Scientist: The target is a CENP-V/GFA domain-containing protein from Pseudomonas: MLKGSCLCGAVTYEVDTSLEKAIHCHCSMCRKAHGAAFATYTTVSKKSFRFTTGEADVAAYRSSPEVVRTFCRRCGSNLQFLRDGRDTLGLALGSLDSALGALPVDEIFTEAQPSWYQAPVRHG

The starting antibody Fv, with heavy (HC) and light (LC) chains each numbered sequentially, is: VH: QVQLVQSGAEVKKPGSSVKVSCKASGYTFTDYTISWVRQAPGQGLEYLGIIHPEYGQTNYNEKFKGRVTITADKSTSTAYMELSSLRSEDTAVYYCARKSTPPFVVGYEASVWGQGTMVTVSS VL: DVVMTQSPLSLPVTLGQPASISCRSSQSLRDDLFGDTLYWFQQRPGQSPRRLIYEASKRDSGVPDRFSGSGSGTDFTLKISRVEAEDVGVYYCMQDLNGHKTFGQGTKLEIK

Structure prediction before any mutation:
């Protein structure tokens, strides 16, 4: 059982599954929604996700005909990326409180990276 | 129970416009997208575009951008597709369809299609 | 601009025998968040299309279990385990990778 929350703590949730990978999405809508160089999601089955407190404070924004993005109306924290007609959702991984080991990372829409972005160099 | 009922057949001249209606019943109109698809005689299916009725968000097939307009009237639970500058190759049956399960619904719902509207473009 | 190619385009089948329809896309339909973005539709003669399969392999509500979808990435298959008279019609695959939906050409299934 994994647990997460928004920044202010008003919204909390549980996820009853293991997480397989992290996904960095560099598309312009994800960058704008998160105020960042990319958004980081993980795939979660809709049936394995539930809000535990504060669901009334979850707001939704339909960013395209078939895409909804949820966030806390009190603090603005992004929570879910939802697409109509799918049985999974994209969980905003930065909202997760439970500790995880390292996850494999995939990058998508890297052609849409902003001009100021430079990936960090790691030294072993 | 869930139904999409389309307006009747139309015969149009080249260069004119057609507006096909799609009246929804048996569900909450503003919770689901409506897509438009056409089929020329003896041909396959071709996607035109989609609308979400709550705020009127649309996406169109690039092939038809500039000629197709999709709208929704929440007060009558009716979607519309208007195609302008008609040509003979626009002769087709036009379908509306409710295809998406809403994002917060757990479970899966069958797709629902209108009965089709024949539009004939001839001089 | 994703092109969907079906084969065969015409499929005569003896009643009670299996049928298999192939669909190939010009690029991978794998969505990292939502899986394979491929659908199968059936259109019986004189009727509106009907969705059979979503997410490549999941049957829509009310679809008989003799229909199954498989495949991933660029190669997908619809199978009918035992063809019945009511299965006559045209079958279409459709992709929905980025919200811009495109259909395959269709496969006409007939009883011979």
């Amino acid at each position: 059982m994994l647990k997460g929350s928004c920044l202010c703590g008003a919204v909390t949730y549980e996820v009853d599954t293991s997480l397989e990978k992290a996904i960095h999405c560099h598309c312009s809508m994800c960058r704008k929604a998160h105020g960042a160089a990319f958004a980081t999601y993980t795939t979660v089955s809709k049936k394995s996700f539930r809000f535990t407190t504060g669901e009334a404070d979850v707001a939704a924004y339909r960013s395209s005909p078939e895409v909804v993005r949820t966030f806390c109306r009190r603090c603005g924290s992004n929570l879910q990326f939802l697409r109509d007609g799918r049985d999974t959702l994209g969980l905003a991984l930065g909202s997760l409180d439970s500790a995880l080991g390292a996850l494999p990372v995939d990058e998508i829409f890297t052609e849409a990276q902003p001009s100021w972005y430079q990936a960090p160099v790691r030294h072993g | 129970q869930v139904q999409l009922v389309q307006s009747g057949a139309e015969v149009k001249k080249p260069g004119s416009s057609v507006k096909v209606s799609c009246k929804a019943s048996g569900y909450t109109f503003t919770d689901y997208t409506i897509s438009w698809v056409r089929q020329a005689p003896g041909q396959g299916l071709e996607y035109l575009g989609i609308i979400h009725p709550e705020y009127g968000q649309t996406n169109y097939n690039e092939k038809f951008k500039g000629r197709v307009t999709i709208t929704a009237d929440k007060s009558t639970s009716t979607a519309y597709m208007e195609l302008s500058s008609l040509r003979s190759e626009d002769t087709a049956v036009y379908y509306c369809a409710r295809k998406s399960t809403p994002p917060f619904v757990v479970g899966y719902e069958a797709s629902v299609w209108g009965q089709g509207t024949m539009v004939t473009v001839s001089s | 601009d994703v092109v969907m190619t079906q084969s065969p385009l015409s499929l005569p089948v003896t009643l009670g025998q299996p049928a298999s329809i192939s669909c190939r896309s010009s690029q991978s339909l794998r969505d990292d968040l939502f899986g394979d973005t491929l659908y199968w539709f059936q259109q019986r003669p004189g009727q509106s299309p009907r969705r059979l399969i979503y997410e490549a392999s999941k049957r829509d509500s009310g679809v008989p279990d003799r229909f199954s979808g498989s495949g991933s990435g660029t190669d997908f298959t619809l199978k009918i385990s035992r063809v019945e008279a009511e299965d006559v019609g045209v079958y279409y695959c459709m992709q929905d990778l980025n919200g811009h939906k495109t259909f395959g050409q269709g496969t006409k299934l007939e009883i011979k």

Colleague: However plausible, the structures and binding effects here are predictions, not measurements.

Scientist: Suppose someone swaps in HC Phe104→Trp and LC Gly99→Gln. Is that an upgrade for binding?

Colleague: No, the prediction is more of a wash. In CDR-H3, the phenylalanine rests against target Val68, Thr70 and Leu82, while tryptophan finds no lasting partner. Neither does the CDR-L3 glutamine, whose predecessor hardly reaches the target.

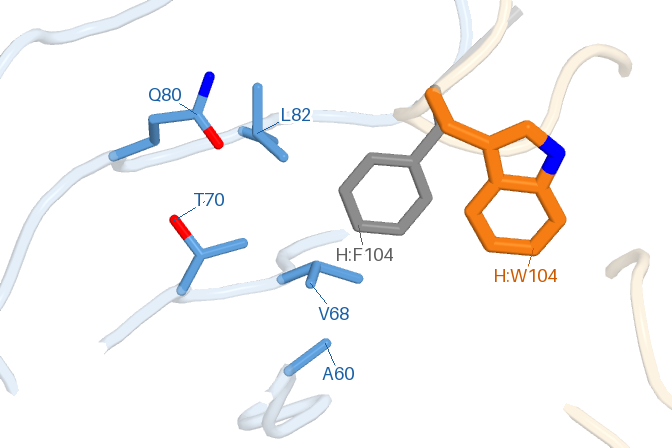
HC Phe104→Trp near target Val68, Thr70 and Leu82, with the old side chain gray, the new one orange and target residues blue. These views use one predicted model apiece and draw its polar contacts as dashes; the discussion ignores those that don't recur across predictions.

Scientist: Is HC Thr58→Asp with LC Leu33→Tyr an upgrade?

Colleague: No, a large predicted downgrade. The CDR-L1 leucine nestles against target Ile23 and Tyr41, while the CDR-H2 threonine only grazes target Pro65. Tyrosine may be too bulky, but the mutant cannot be placed reliably, and either substitution could be responsible.

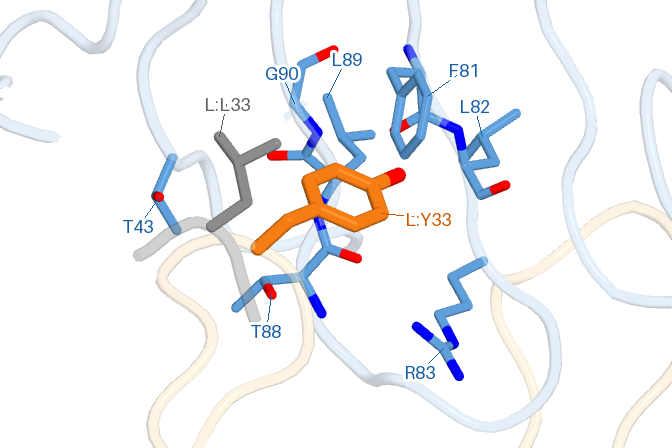
LC Leu33→Tyr, overlaid on the reference pose, near target Thr43, Phe81 and Thr88.

Scientist: Is HC Pro103→Ala with LC Tyr39→Val harmful or helpful?

Colleague: Very harmful, the predictions suggest. The CDR-H3 proline sits against target Val68 and Leu82, and the CDR-L1 tyrosine hydrogen-bonds to target Arg86. With no trustworthy mutant structure, their effects remain unclear.

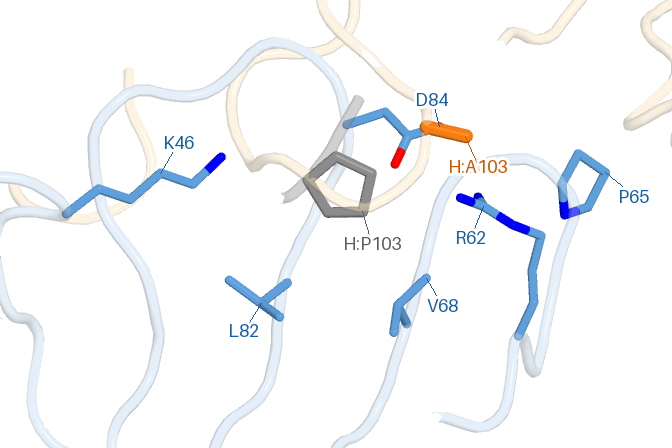
HC Pro103→Ala, overlaid on the reference pose, near target Lys46, Val68 and Leu82.

Scientist: Does LC Thr37→Gln with LC Lys58→Ile weaken the interaction?

Colleague: No, the modelled interaction is essentially unaffected. In CDR-L1, glutamine turns packing against target Arg86 into a hydrogen bond, while in CDR-L2, isoleucine gives up a salt bridge to target Asp87. The two may offset each other.

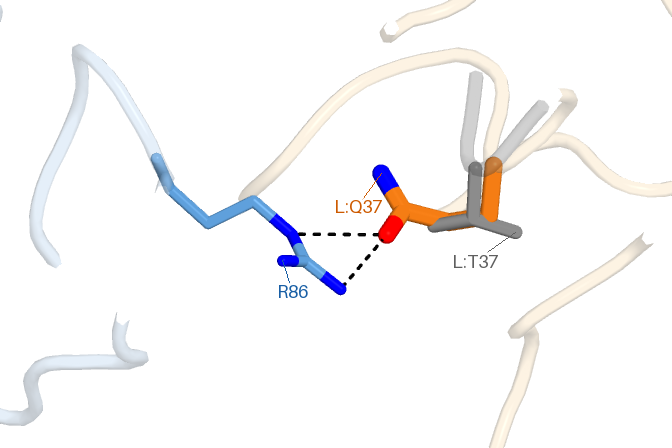
LC Thr37→Gln beside target Arg86.

Scientist: Would HC Pro103→Leu with LC Lys58→Ser likely compromise the binder's hold?

Colleague: Yes, the predicted hold weakens. The mutant's placement is uncertain. Since the previous mutant tolerates losing the same lysine, suspicion falls on fitting leucine beside target Val68 and Leu82, though neither substitution is isolated.

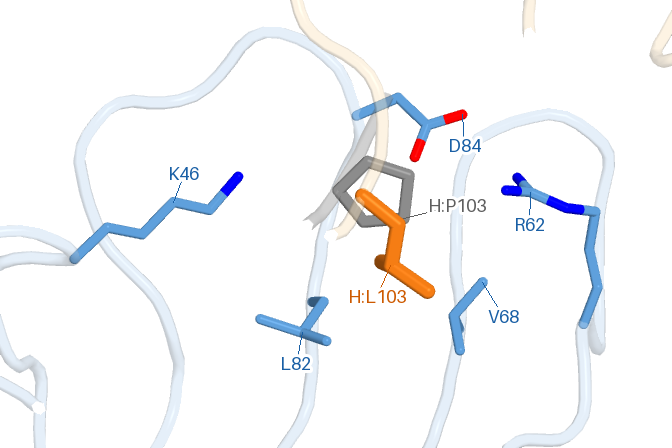
HC Pro103→Leu near target Lys46, Val68 and Leu82.

Scientist: Does HC Pro102→Ile with LC Asp96→Asn weaken binding?

Colleague: Yes, it is predicted to. Asparagine removes the CDR-L3 charge that pairs with target Arg83. The proline only skims the target but may shape CDR-H3. No dependable pose emerges to support either explanation.

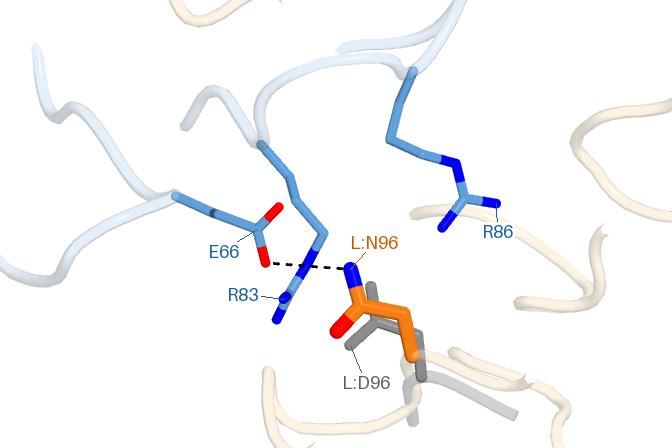
LC Asp96→Asn near target Glu66, Arg83 and Arg86.

Scientist: Suppose someone swaps in HC His52→Trp and HC Gln57→Pro, both in CDR-H2. Is that an upgrade?

Colleague: No, a wash in the predictions. Both hydrogen bonds to target Arg62 disappear, but tryptophan still lies against that arginine and proline meets target Ser64. Packing may be an adequate replacement here.

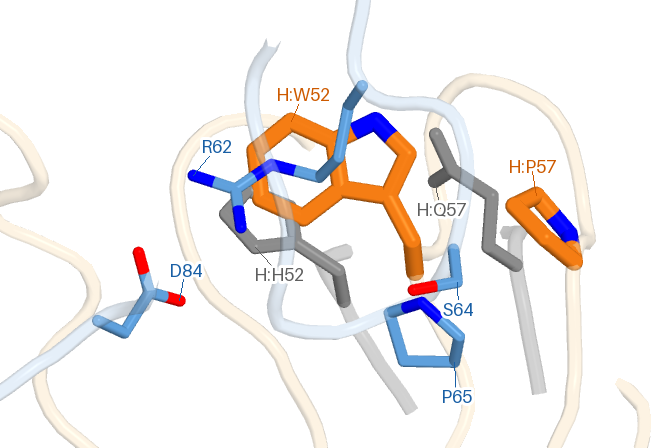
HC Gln57→Pro and HC His52→Trp near target Arg62, Ser64 and Pro65.

Scientist: Is HC Ser100→Arg with LC Tyr39→Ile an upgrade?

Colleague: No, more of a computed sidegrade. The CDR-H3 serine's hydrogen bond to target Glu66 goes, as do the tyrosine's bond to target Arg86 and the bridge from LC Asp96 to target Arg83. The contacts don't explain why this is tolerated.

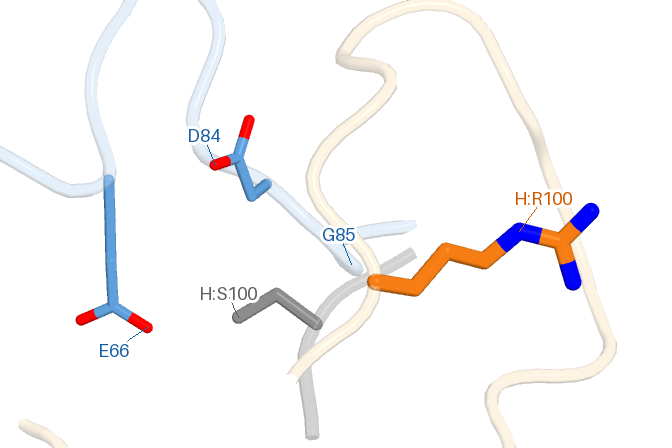
HC Ser100→Arg near target Glu66, Asp84 and Gly85.

Scientist: Is LC Asp32→Tyr with LC Asn98→Tyr harmful or helpful?

Colleague: Helpful, by prediction, and this mutant becomes the reference. The CDR-L1 aspartate pairs with target Lys21 but sits near negatively charged target Asp106. Tyrosine gives up that bridge and packs against target Asp106, retaining target Ile23 and Ile108. In CDR-L3, the other tyrosine settles against target Phe109, which asparagine only brushes. Relieved repulsion and aromatic packing could both contribute.

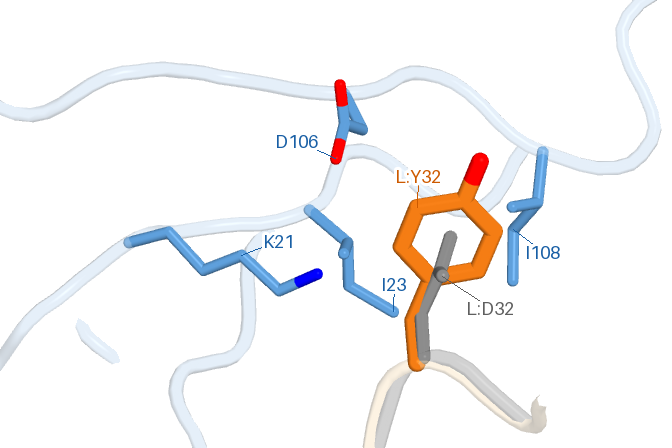
LC Asp32→Tyr among target Lys21, Ile23, Asp106 and Ile108.

Scientist: Does LC Tyr32→Ala with LC Tyr39→Leu weaken the interaction?

Colleague: Yes, the predicted interaction weakens greatly, and no reliable pose remains. Alanine probably cannot cover target Ile23 and Ile108, and leucine lacks the hydroxyl that bonds to target Arg86. The earlier mutant with LC Ile39 tolerates losing that bond, so its loss alone seems an insufficient explanation.

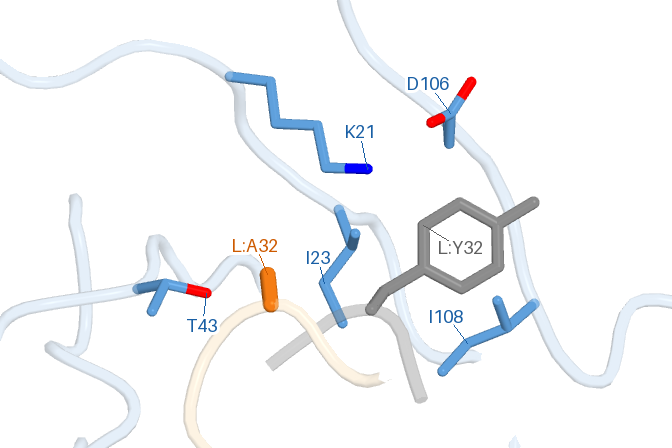
LC Tyr32→Ala, overlaid on the reference pose, near target Ile23, Asp106 and Ile108.

Scientist: Would HC Pro103→Ala with HC Val106→Ile, both in CDR-H3, likely compromise the hold?

Colleague: Unlikely; the hold is expected to tighten, and both join the reference. Alanine keeps the backbone hydrogen bond to target Lys46 and adds one to target Asp84, plausibly through the amide hydrogen that proline lacks. Isoleucine, like valine, leans on target Lys46 and Lys47. Neither earns sole credit, but alanine's earlier poor showing may reflect its partner substitution or background.

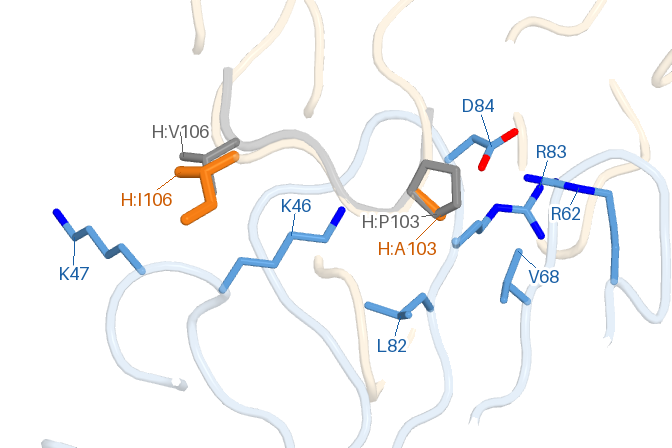
HC Pro103→Ala and HC Val106→Ile near target Lys46, Lys47, Val68 and Asp84.

Scientist: Does HC Thr58→Ile with HC Pro102→Tyr weaken binding?

Colleague: Yes, computed binding drops. Both positions make only glancing contact before and after, but HC Thr101 loses its backbone hydrogen bond to target Gly85. Replacing the neighbouring proline may disturb the loop.

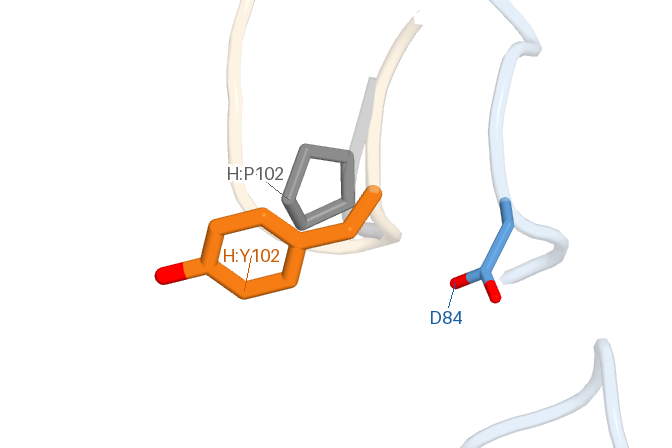
HC Pro102→Tyr beside target Asp84.

Scientist: Suppose someone swaps in HC Lys99→Trp and LC Tyr32→His. Is that an upgrade?

Colleague: Yes, a predicted upgrade, and the new reference. Histidine keeps the packing against target Ile23 and Ile108 and adds a hydrogen bond to target Asp106. In CDR-H3, neither lysine nor tryptophan steadily touches the target, so any contribution there is presumably indirect.

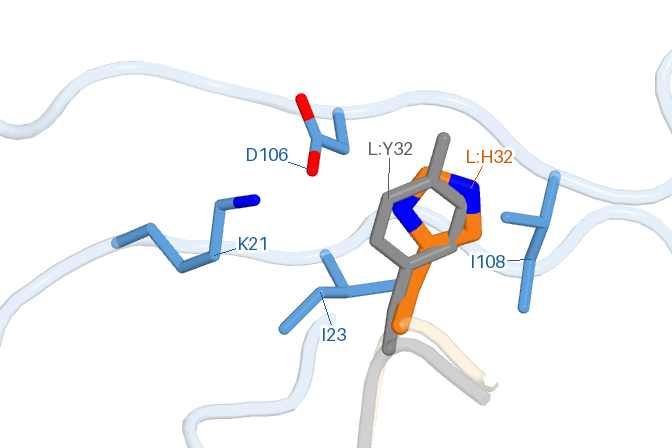
LC Tyr32→His among target Ile23, Asp106 and Ile108.

Scientist: Is LC Leu33→Val with LC Lys101→Met an upgrade?

Colleague: No, a steep downgrade as modelled. Valine keeps the backbone bond to target Thr43 but loses leucine's packing against target Tyr41 and Phe81, probably for lack of reach. In CDR-L3, methionine forfeits the salt bridge to target Glu66. Either loss could matter.

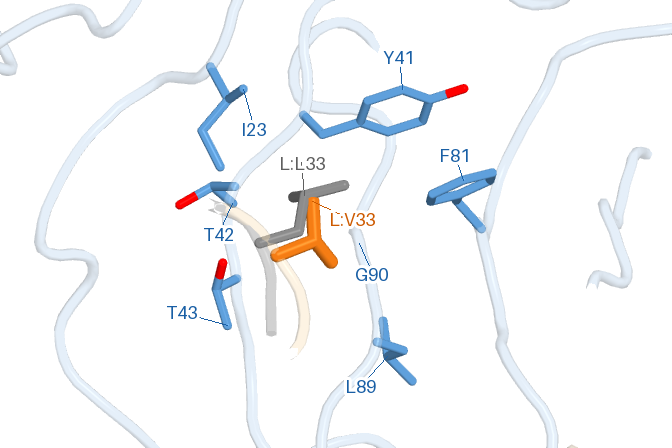
LC Leu33→Val near target Tyr41, Thr43 and Phe81.

Scientist: Is HC Pro102→Thr with LC Phe34→Met harmful or helpful?

Colleague: Harmful, going by the predictions. In CDR-L1, methionine meets the same residues as phenylalanine, including target Phe81, Arg83 and Leu89, though perhaps less snugly. Once more, replacing the proline coincides with losing the backbone bond to target Gly85.

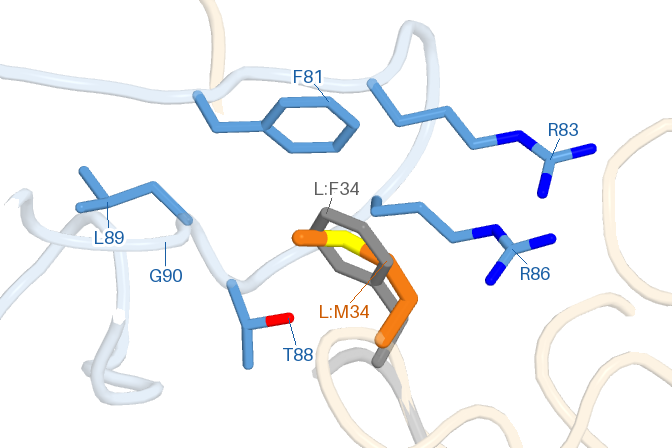
LC Phe34→Met among target Phe81, Arg83, Arg86 and Leu89.

Scientist: Does HC Gln57→Tyr with LC Glu55→Trp weaken the interaction?

Colleague: Yes, it weakens the modelled interaction. Tyrosine retains glutamine's packing but not its hydrogen bond to the backbone of target Arg62, a loss tolerated earlier. The CDR-L2 tryptophan spreads over target Gly85, Arg86 and Asp87, removing a like-charge pairing, while LC Lys58 loses its salt bridge. These mixed changes offer no clear cause.

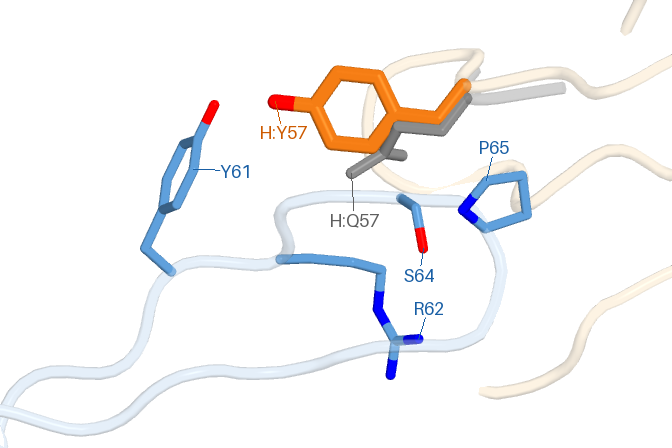
HC Gln57→Tyr near target Arg62, Ser64 and Pro65.

Scientist: Would HC Thr101→Ser with LC His32→Tyr likely compromise the hold?

Colleague: Unlikely; the predicted hold stays about the same, and the reference stands. Serine preserves the CDR-H3 backbone bond to target Gly85. Tyrosine packs like histidine, trading the hydrogen bond with target Asp106 for a backbone one with target Thr43. Either ring seems to suit, hinting that HC Trp99 contributes to the earlier gain.

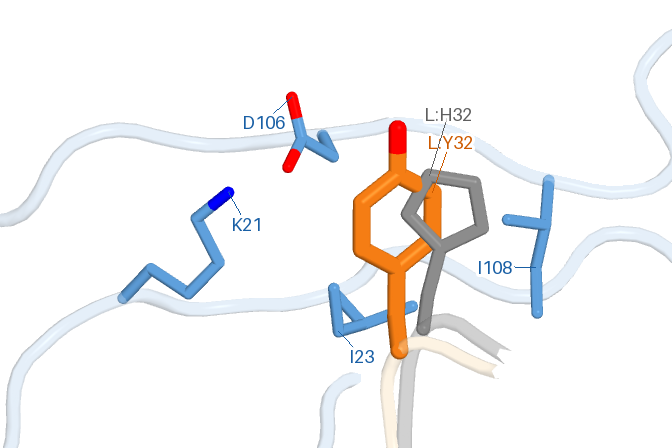
LC His32→Tyr among target Ile23, Asp106 and Ile108.

Scientist: Which design comes out best overall?

Colleague: The one carrying HC Lys99→Trp, HC Pro103→Ala, HC Val106→Ile, LC Asp32→His and LC Asn98→Tyr. It has a confidently modelled interface and is predicted to bind far better than the start: VH: QVQLVQSGAEVKKPGSSVKVSCKASGYTFTDYTISWVRQAPGQGLEYLGIIHPEYGQTNYNEKFKGRVTITADKSTSTAYMELSSLRSEDTAVYYCARWSTPAFVIGYEASVWGQGTMVTVSS VL: DVVMTQSPLSLPVTLGQPASISCRSSQSLRDHLFGDTLYWFQQRPGQSPRRLIYEASKRDSGVPDRFSGSGSGTDFTLKISRVEAEDVGVYYCMQDLYGHKTFGQGTKLEIK

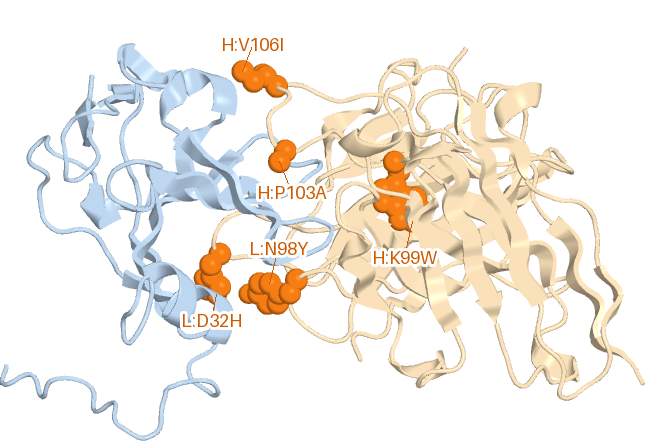
The whole final complex, with the target pale blue, the binder pale orange and side chains that differ from the start as orange spheres.

Scientist: So what does this target want from a binder?

Colleague: The substitutions come in pairs, so individual preferences are inferences. In CDR-L1, the predictions favor histidine or tyrosine at LC 32 against target Ile23, Asp106 and Ile108, followed by LC Leu33 and LC Phe34 around target Phe81. In CDR-L3, they favor aromatic LC Tyr98 against target Phe109, positive LC Lys101 opposite target Glu66, and negative LC Asp96, which ends up paired with target Arg86.

In CDR-H3, they favor backbone hydrogen bonds to target Lys46, Asp84 and Gly85, with rigid HC Pro102, small HC Ala103, hydrophobic HC Ile106 and possibly indirect support from HC Trp99.

They argue against resizing LC Leu33, shrinking LC 32 to alanine, neutralizing LC Lys101, replacing HC Pro102 or putting leucine at HC 103. Replacing LC Tyr39 is risky, though tolerated once, while HC 52, HC 104 and LC 37 appear more forgiving.